# Mutating a minibinder against a BsuPI domain protein

Our target was the intracellular proteinase inhibitor BsuPI domain-containing protein from Terriglobus albidus.

Target sequence: MRTWAVASFFALLSCAEAFAQVSATFYLDKDVIQSGQRAILHFKVTNLGSSPYMLNTTGLPNQPFCSGYSFKVLRQPSSASNQNGALANTCVINGQFHHVSIAPGATYVQDIDLSLYLDLQVRGEYVIEVSHRPIPWSGGAHDPANAKADLSLRVE

Starting minibinder: MKVYYLIVRFKDGREYDLFVGDDIKKIASNPPPSKNGIVLFVPKELYEKLLKRGEIEVLEEEELEV

Structure prediction before any mutation:
């Protein structure tokens, strides 16, 4: 158990290095808000690698799709009128890109006010699909910070 | 004004609708119809850079007057 446990731990660490250098997750600041309150989404990125990770922040907060964020309402109260709009999946780029550098072992949290993009004033239950998949402006088939989640929100 | 409407593929395999022109903010405020739901409005300089570097493959191209 003494030497075998150490070997097993190194094997698990090696597998993690084979797949991704970051951990990226979505969560809501609160899953219950009052009508008129902000619905703050957190995108948490932890750099598990040995070199800096450059997280794209271009266009935030006005054009979240420029840095790879998309929001889709899967469920809403019958009187709410959210749609997957062109603004949710559009980017007007001016040729300037912005990034945050996340050092090895560090965590960065991008705060996103969903109320800027979605009508969340109608009381009731929402299910919101949130995703991050950066536009590959400089190439590559995969970005390790890709993430997707279905989040439940109650507006009272 | 003249606007290029393209369907492009990036190296990750995703296809995007691309509008290229001199005043992309004006085009974006009243955009022409597009075939897909993923739309980029890109200045000419960036489009040319993406092409030169081989970052995008042009699948379709159409010149529009708006």
């Amino acid at each position: 158990m003494r030497t075998w446990a150490v070997a097993s731990f190194f094997a698990l660490l090696s597998c993690a290095e084979a797949f991704a250098q970051v951990s990226a997750t979505f969560y809501l600041d609160k899953d219950v808000i009052q009508s008129g309150q902000r619905a703050i989404l957190h995108f948490k990125v932890t750099n598990l690698g040995s070199s800096p990770y450059m997280l794209n922040t271009t266009g935030l907060p006005n054009q979240p799709f420029c840095s790879g964020y998309s929001f889709k309402v899967l469920r809403q109260p019958s009187s709410a009128s959210n749609q997957n709009g062109a603004l949710a999946n559009t980017c007007v780029i001016n040729g300037q890109f912005h990034h945050v550098s996340i050092a090895p072992g560090a965590t960065y949290v991008q705060d996103i006010d969903l109320s800027l993009y979605l009508d969340l004033q109608v009381r009731g239950e929402y299910v919101i699909e949130v995703s991050h998949r950066p536009i590959p402006w400089s190439g590559g088939a995969h970005d390790p910070a890709n993430a997707k989640a279905d989040l439940s929100l109650r507006v009272e | 004004m003249k606007v290029y409407y393209l369907i492009v593929r990036f190296k990750d395999g995703r296809e995007y609708d691309l509008f290229v022109g001199d005043d992309i903010k004006k085009i974006a405020s009243n955009p022409p119809p597009s075939k897909n739901g993923i739309v980029l409005f890109v200045p000419k300089e960036l489009y040319e850079k993406l092409l030169k570097r081989g970052e995008i493959e042009v699948l379709e191209e159409e010149e529009l007057e708006v």

Every structure and binding change here was computed from a model of the interface, and none was measured.

## 1. A28M

We began in the binder's first helix with A28M, where alanine only grazed the target's Val92. The variant was predicted to underperform the starting design badly. The model could no longer place it reliably, perhaps because there was too little room for methionine.

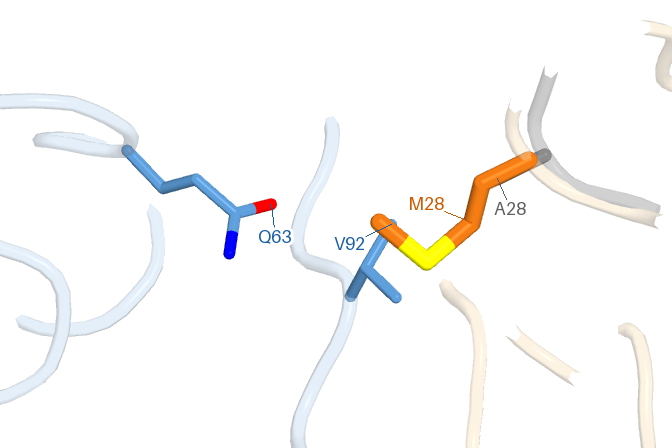
A28M laid onto the earlier pose near target Gln63 and Val92, with the old side chain gray, the new one orange and target residues blue. Throughout, dashed lines are the polar contacts of just the one model drawn; some don't hold up in repeat predictions, and the text doesn't count them.

## 2. R14D

Next came R14D, in the binder's second strand. Arg14 lay against the target's Arg133, despite their shared charge, and hydrogen-bonded to the backbone of Arg133 and Pro134. The mutation was expected to weaken the complex greatly, and no convincing pose emerged. Aspartate offered an opposite charge, but it cannot donate those hydrogen bonds, which probably mattered more.

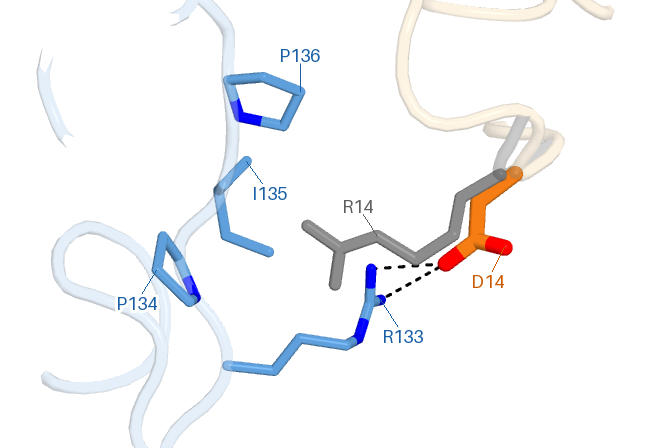
R14D beside target Arg133, Pro134, Ile135 and Pro136.

## 3. L46F

L46F changed a leucine in the binder's second helix that rested on the target's Ile93, Phe97 and Trp137. The predicted hold was looser, and the binding position became uncertain. Those neighbors are all hydrophobic, but a rigid ring may have fitted among them less easily than leucine.

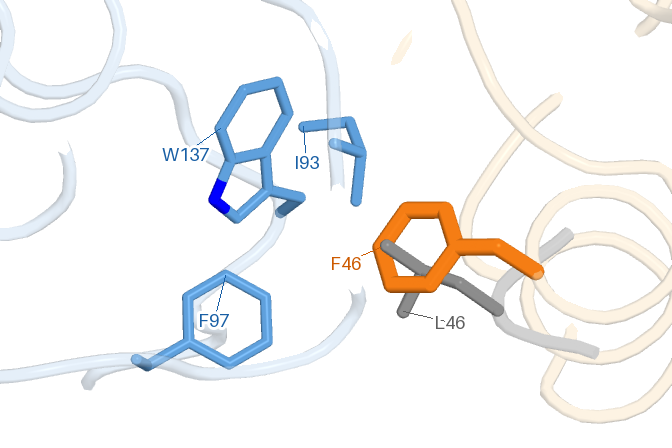
L46F with target Ile93, Phe97 and Trp137.

## 4. E55T

In a binder loop, E55T replaced a glutamate that touched the target's Ser138 and hydrogen-bonded to the backbone of Gly139. This variant was predicted to outperform the start and became the working design.

Thr55 settled against the target's Trp137. Elsewhere, binder Lys11 picked up target Gly139 and Ala141, and binder Lys25 reached target Asn94. A short, uncharged side chain with a methyl group plausibly suited the tryptophan's edge and let the surrounding surfaces meet.

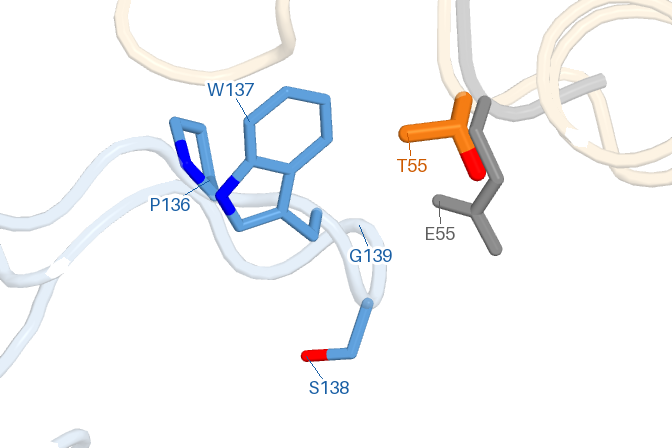
E55T beside target Pro136, Trp137, Ser138 and Gly139.

## 5. D12H, L40D and F41V

This step combined D12H, L40D and F41V. The binder's Asp12, in a loop, touched target Pro136 and made a backbone hydrogen bond to Arg133. In the binder's third strand, Leu40 covered target Ile135 and Trp137, while Phe41 lay on Val92 and paired backbones with Cys91 and Ile93.

The trio was expected to weaken the complex severely, and it yielded no dependable pose. Burying aspartate against hydrophobic residues was a likely cost, though we could not separate the three effects.

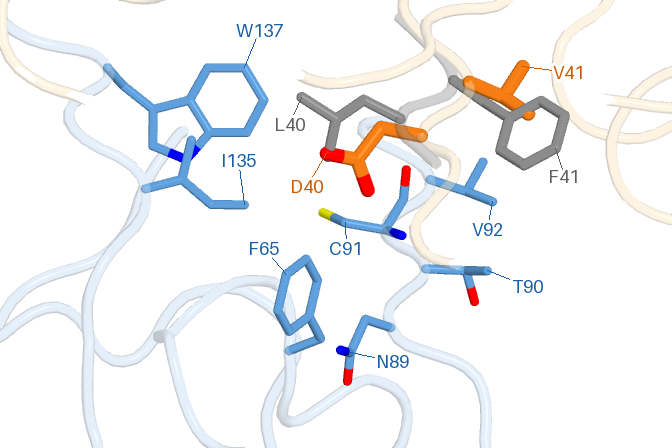
L40D and F41V overlaid on the earlier pose, near target Cys91, Val92, Ile135 and Trp137.

## 6. P43L

P43L altered the end of the binder's third strand, where proline sat against the target's Ile93. The modelled hold loosened. Leucine touched the target's Asn94 instead, so it may have traded a good hydrophobic partner for a polar one while also giving up proline's rigidity.

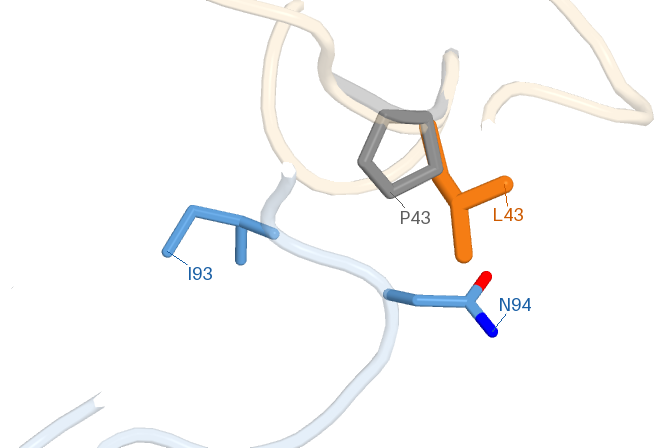
P43L next to target Ile93 and Asn94.

## 7. R14D, I24Y and T55Y

Here R14D was joined by I24Y and T55Y. On the binder, Arg14 bonded to the backbone of target Arg133, Ile24 in the first helix touched target Val92, and Thr55 met target Trp137. The set was predicted to fall far below the working design, with no trustworthy placement. R14D had done as much alone, so we learned little about either tyrosine.

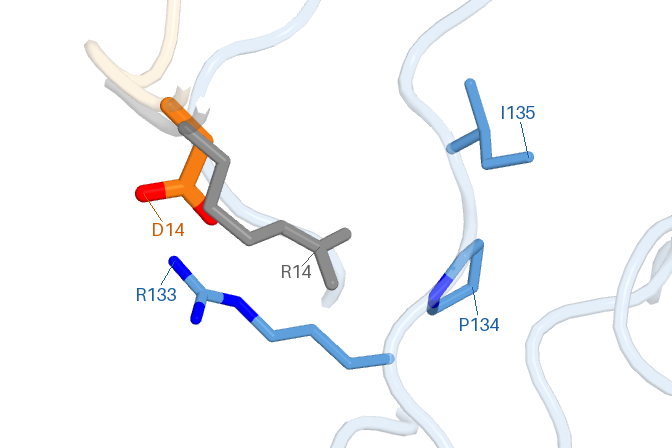
R14D superimposed on the earlier pose beside target Arg133, Pro134 and Ile135.

## 8. G37L

G37L added a side chain just before the binder's third strand, where glycine only brushed the target's Asn89. It was expected to weaken the complex sharply. Leucine made no better contact, while binder Lys11 left target Ala141 and binder Asp12 lost its bond to target Arg133. Those small shifts hardly explained the drop. Possibly the loop needed a backbone shape that glycine adopts more easily.

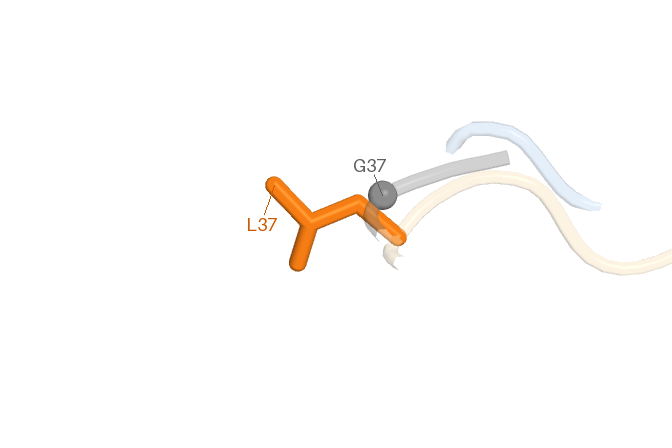
G37L, with no target residue close enough to be drawn.

## 9. L40F

With L40F we returned to the binder leucine covering the target's Ile135 and Trp137. The predicted hold was much looser.

Phenylalanine actually touched more of the target, adding Phe65 and Cys91. However, binder Lys11, Asp12 and Lys25 lost contacts with target Ala141, Arg133 and Asn94, respectively. The ring may have acted as a wedge, filling the center while disturbing the edges.

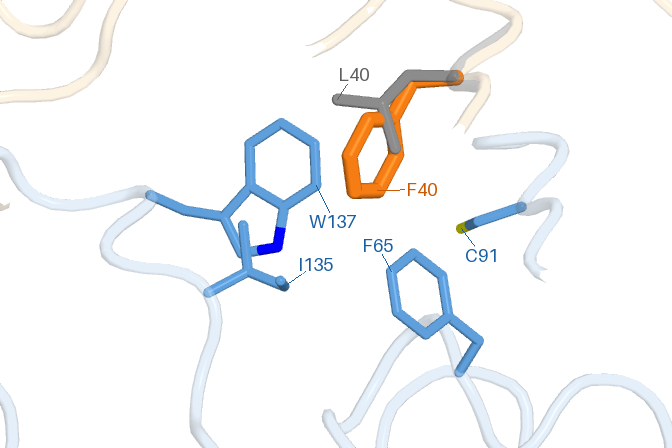
L40F among target Phe65, Cys91, Ile135 and Trp137.

## 10. L46I

L46I swapped the binder's Leu46, still against target Ile93, Phe97 and Trp137, for its isomer. The variant was predicted to roughly match the working design, so leucine stayed. Isoleucine kept only the Phe97 contact, suggesting that this position tolerated reduced packing better than aromatic bulk.

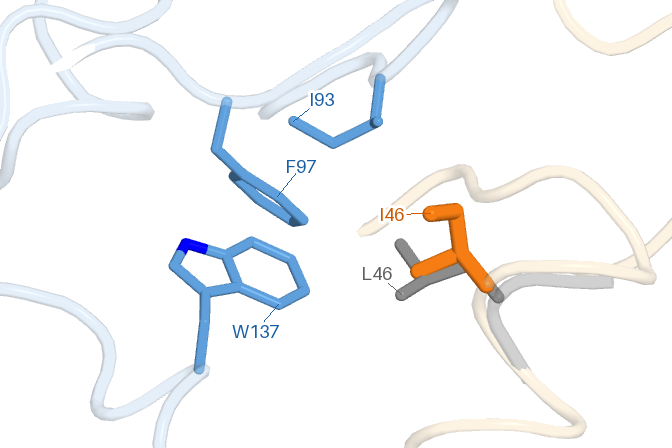
L46I with target Ile93, Phe97 and Trp137.

## 11. D12S

D12S shortened the binder aspartate that lay on target Pro136 and bonded through its backbone to Arg133. The mutation was expected to weaken the complex. Serine scarcely reached Pro136, and binder Arg14 lost its hydrogen bond to the target backbone. Binder Lys11 and Lys25 also slipped from target Ala141 and Asn94. Aspartate may have been steadying the loop that positioned Arg14.

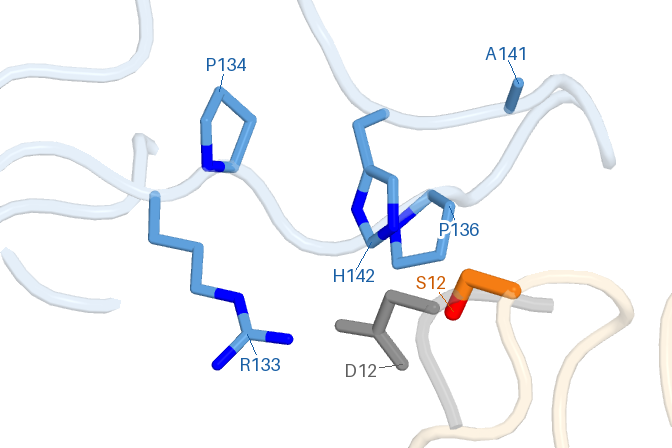
D12S near target Arg133, Pro134, Pro136 and Ala141.

## 12. D12V

D12V put valine in place of that same aspartate, beside the target's Pro136 and Arg133. The computed hold was far looser, and the model found no reliable arrangement. Aspartate often stabilizes tight turns, whereas branched valine tends to fit them poorly, which could explain why valine fared worse than serine.

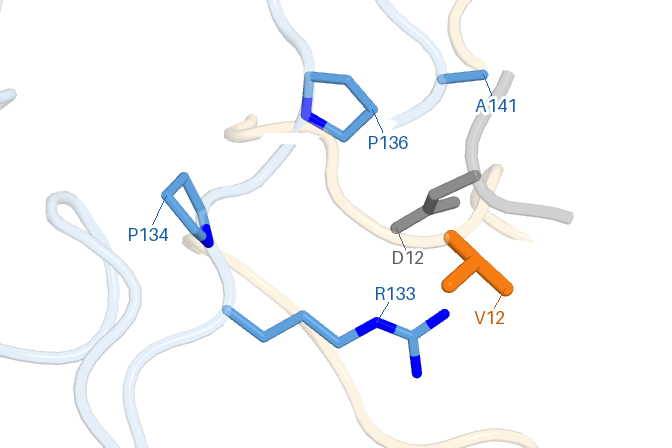
D12V laid onto the earlier pose near target Arg133, Pro134, Pro136 and Ala141.

## 13. I38K

At the start of the binder's third strand, I38K replaced an isoleucine resting on the target's Phe65. The variant was predicted to outperform the working design and took its place.

Lysine kept the Phe65 contact. Binder Asp12 took over target Ala141 from Lys11 and lost its bond to target Arg133. The contacts offered no clear reason for the gain, although lysine can lay its hydrocarbon stem on a ring while leaving its charge in water.

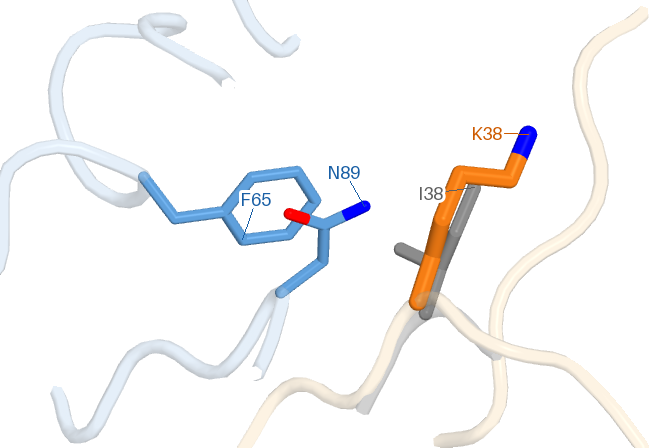
I38K beside target Phe65 and Asn89.

## 14. R14E

R14E brought glutamate to the binder position where arginine bonded to the backbone of target Arg133 and Pro134. It was expected to weaken the complex greatly.

Glutamate did form a salt bridge with Arg133, but the backbone bonds vanished. Binder Asp12, Val42 and Leu46 also lost target Ala141, Trp137 and Phe97, respectively. Pairing the charges apparently could not make up for the missing hydrogen bonds.

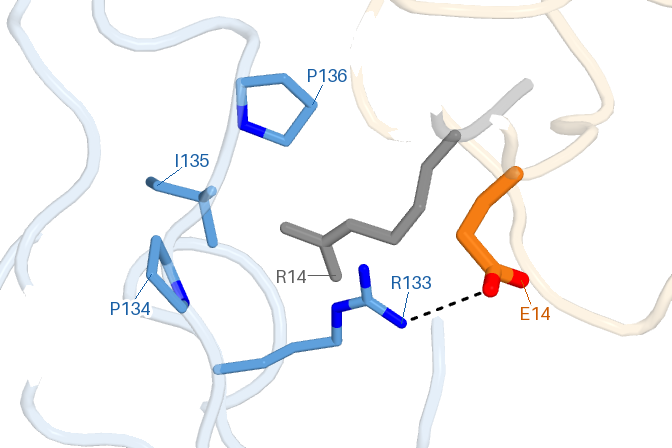
R14E facing target Arg133, Pro134, Ile135 and Pro136.

## 15. K11A, V39T and L46F

This step brought together K11A, V39T and L46F. The binder's Lys11 touched target Gly139, Val39 paired backbones with target Asn89 and Cys91, and Leu46 met target Ile93, Phe97 and Trp137.

The predicted hold was looser. All three new residues kept those contacts, while binder Val42 shifted from target Trp137 to Ile93. L46F was a reasonable suspect, given its earlier result, but this combination could not establish the cause.

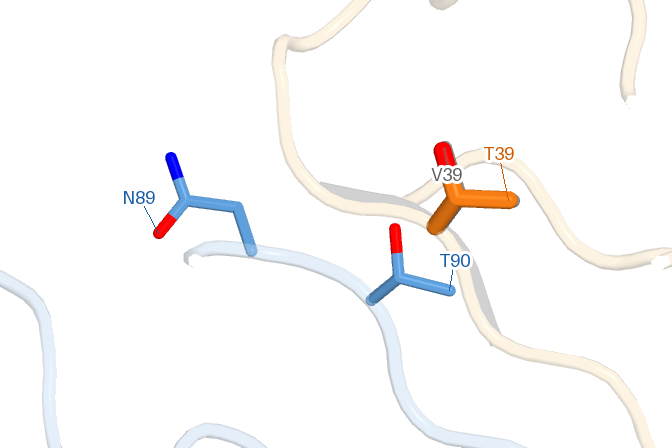
V39T beside target Asn89 and Thr90.

## 16. I24V, P32V and V39T

V39T appeared again, now with I24V and P32V. The binder's Ile24 lay on target Val92, Pro32 sat in a loop with no lasting target contact, and Val39 paired with the backbone of target Asn89 and Cys91.

The set was predicted to outperform the working design, and all three mutations were carried forward. Val24 kept Val92 and added the target's Asn94, Val32 still made no stable contact, and Thr39 preserved the pairing. A smaller residue at 24 may have let the helix sit closer, but no mutation could be credited individually.

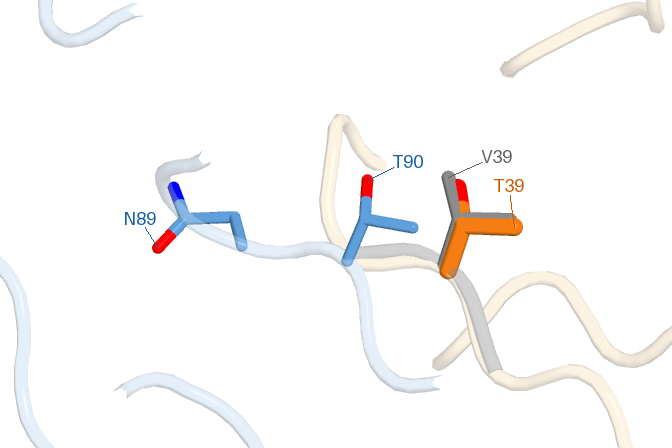
V39T alongside target Asn89 and Thr90.

## 17. R14K

R14K kept the positive charge of the binder arginine that bonded to the backbone of target Arg133 and Pro134. It was expected to weaken the complex severely. Lysine still lay against Arg133 but made neither bond, and binder Asp12 and Leu40 lost target Ala141 and Ile135. Together with the acidic variants, this pointed to arginine's broad, hydrogen-donating guanidinium group as the useful feature.

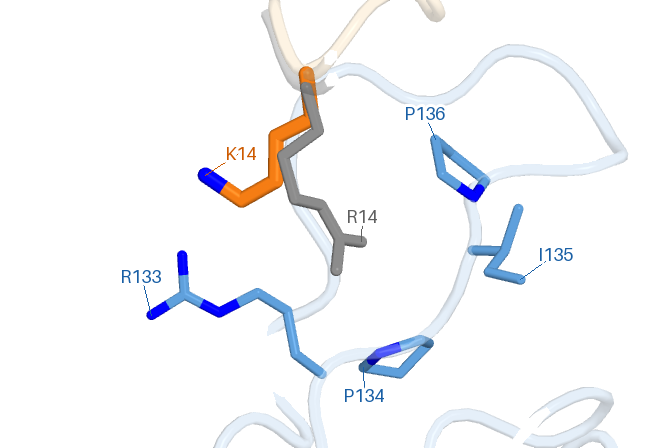
R14K beside target Arg133, Pro134, Ile135 and Pro136.

## 18. F10L, Y16M and P43L

Next were F10L, Y16M and P43L. Phe10, in the binder's first strand, covered target Ile135, Pro136 and Trp137. Tyr16, in its second, spanned target Phe65 and Ile135, and Pro43 touched target Ile93.

The modelled hold was much looser, with no credible pose. Removing two rings probably thinned the hydrophobic packing, but P43L had already been unfavorable alone, so each mutation's share remained unclear.

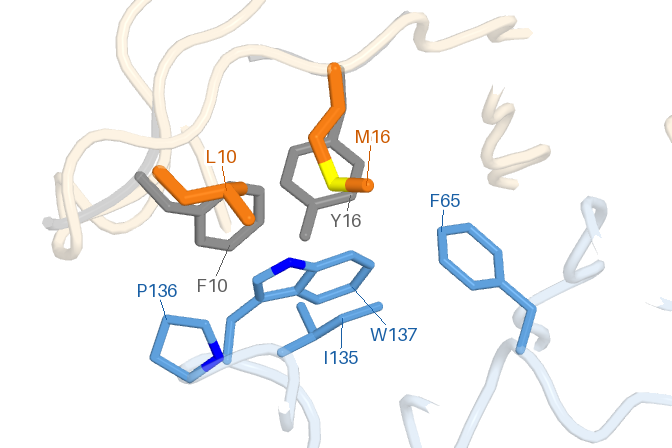
F10L and Y16M near target Phe65, Ile135, Pro136 and Trp137.

## 19. F10E

F10E placed a charge where the binder's phenylalanine covered target Ile135, Pro136 and Trp137. It was predicted to underperform the working design by a wide margin.

Glutamate retained only Pro136. Binder Asp12 gained a salt bridge with target Arg133 but left Pro136 and Ala141, while binder Lys11 lost target Gly139 and binder Leu40 reached target Phe65. The new contacts seemed a poor exchange for a ring covering a hydrophobic patch.

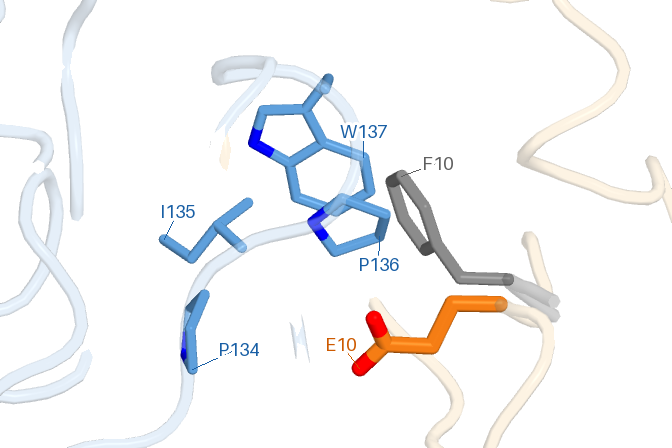
F10E against target Pro134, Ile135, Pro136 and Trp137.

## What the target wanted

The best design came from step 16 and carried I24V, P32V, I38K, V39T and E55T. It was predicted to bind far better than the start, with a confidently modelled interface.

Final sequence: MKVYYLIVRFKDGREYDLFVGDDVKKIASNPVPSKNGKTLFVPKELYEKLLKRGTIEVLEEEELEV

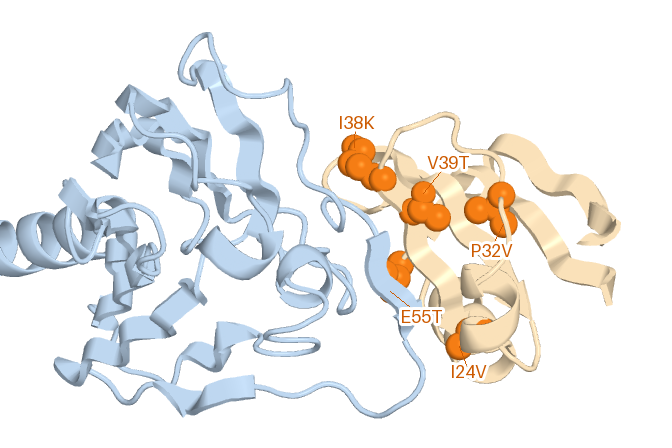
The final complex, with the target pale blue, the binder pale orange and side chains that differ from the start shown as orange spheres.

The predictions favored a binder that paired its backbone, at positions 39 and 41, with the target's Asn89, Cys91 and Ile93, and covered the target's Ile135 to Trp137 with hydrophobic side chains. Binder Phe10 and Leu40 carried that cover, supported by Tyr16, Val42 and Leu50. Nearby, the model preferred proline at binder position 43 and leucine or isoleucine at 46.

On the polar side, the predictions favored binder Arg14 for bonding to the target's backbone, with Asp12 in the adjoining loop and glycine kept at 37. At the edges, they favored threonine at 55 beside target Trp137 and lysine at 38 beside target Phe65. Val24, Val32 and Thr39 were supported only as a group.

They argued against extra bulk at binder positions 28, 37, 40 and 46, and against negative charge on the hydrophobic patch. They also argued against giving up Arg14, even for a salt bridge with the target's Arg133.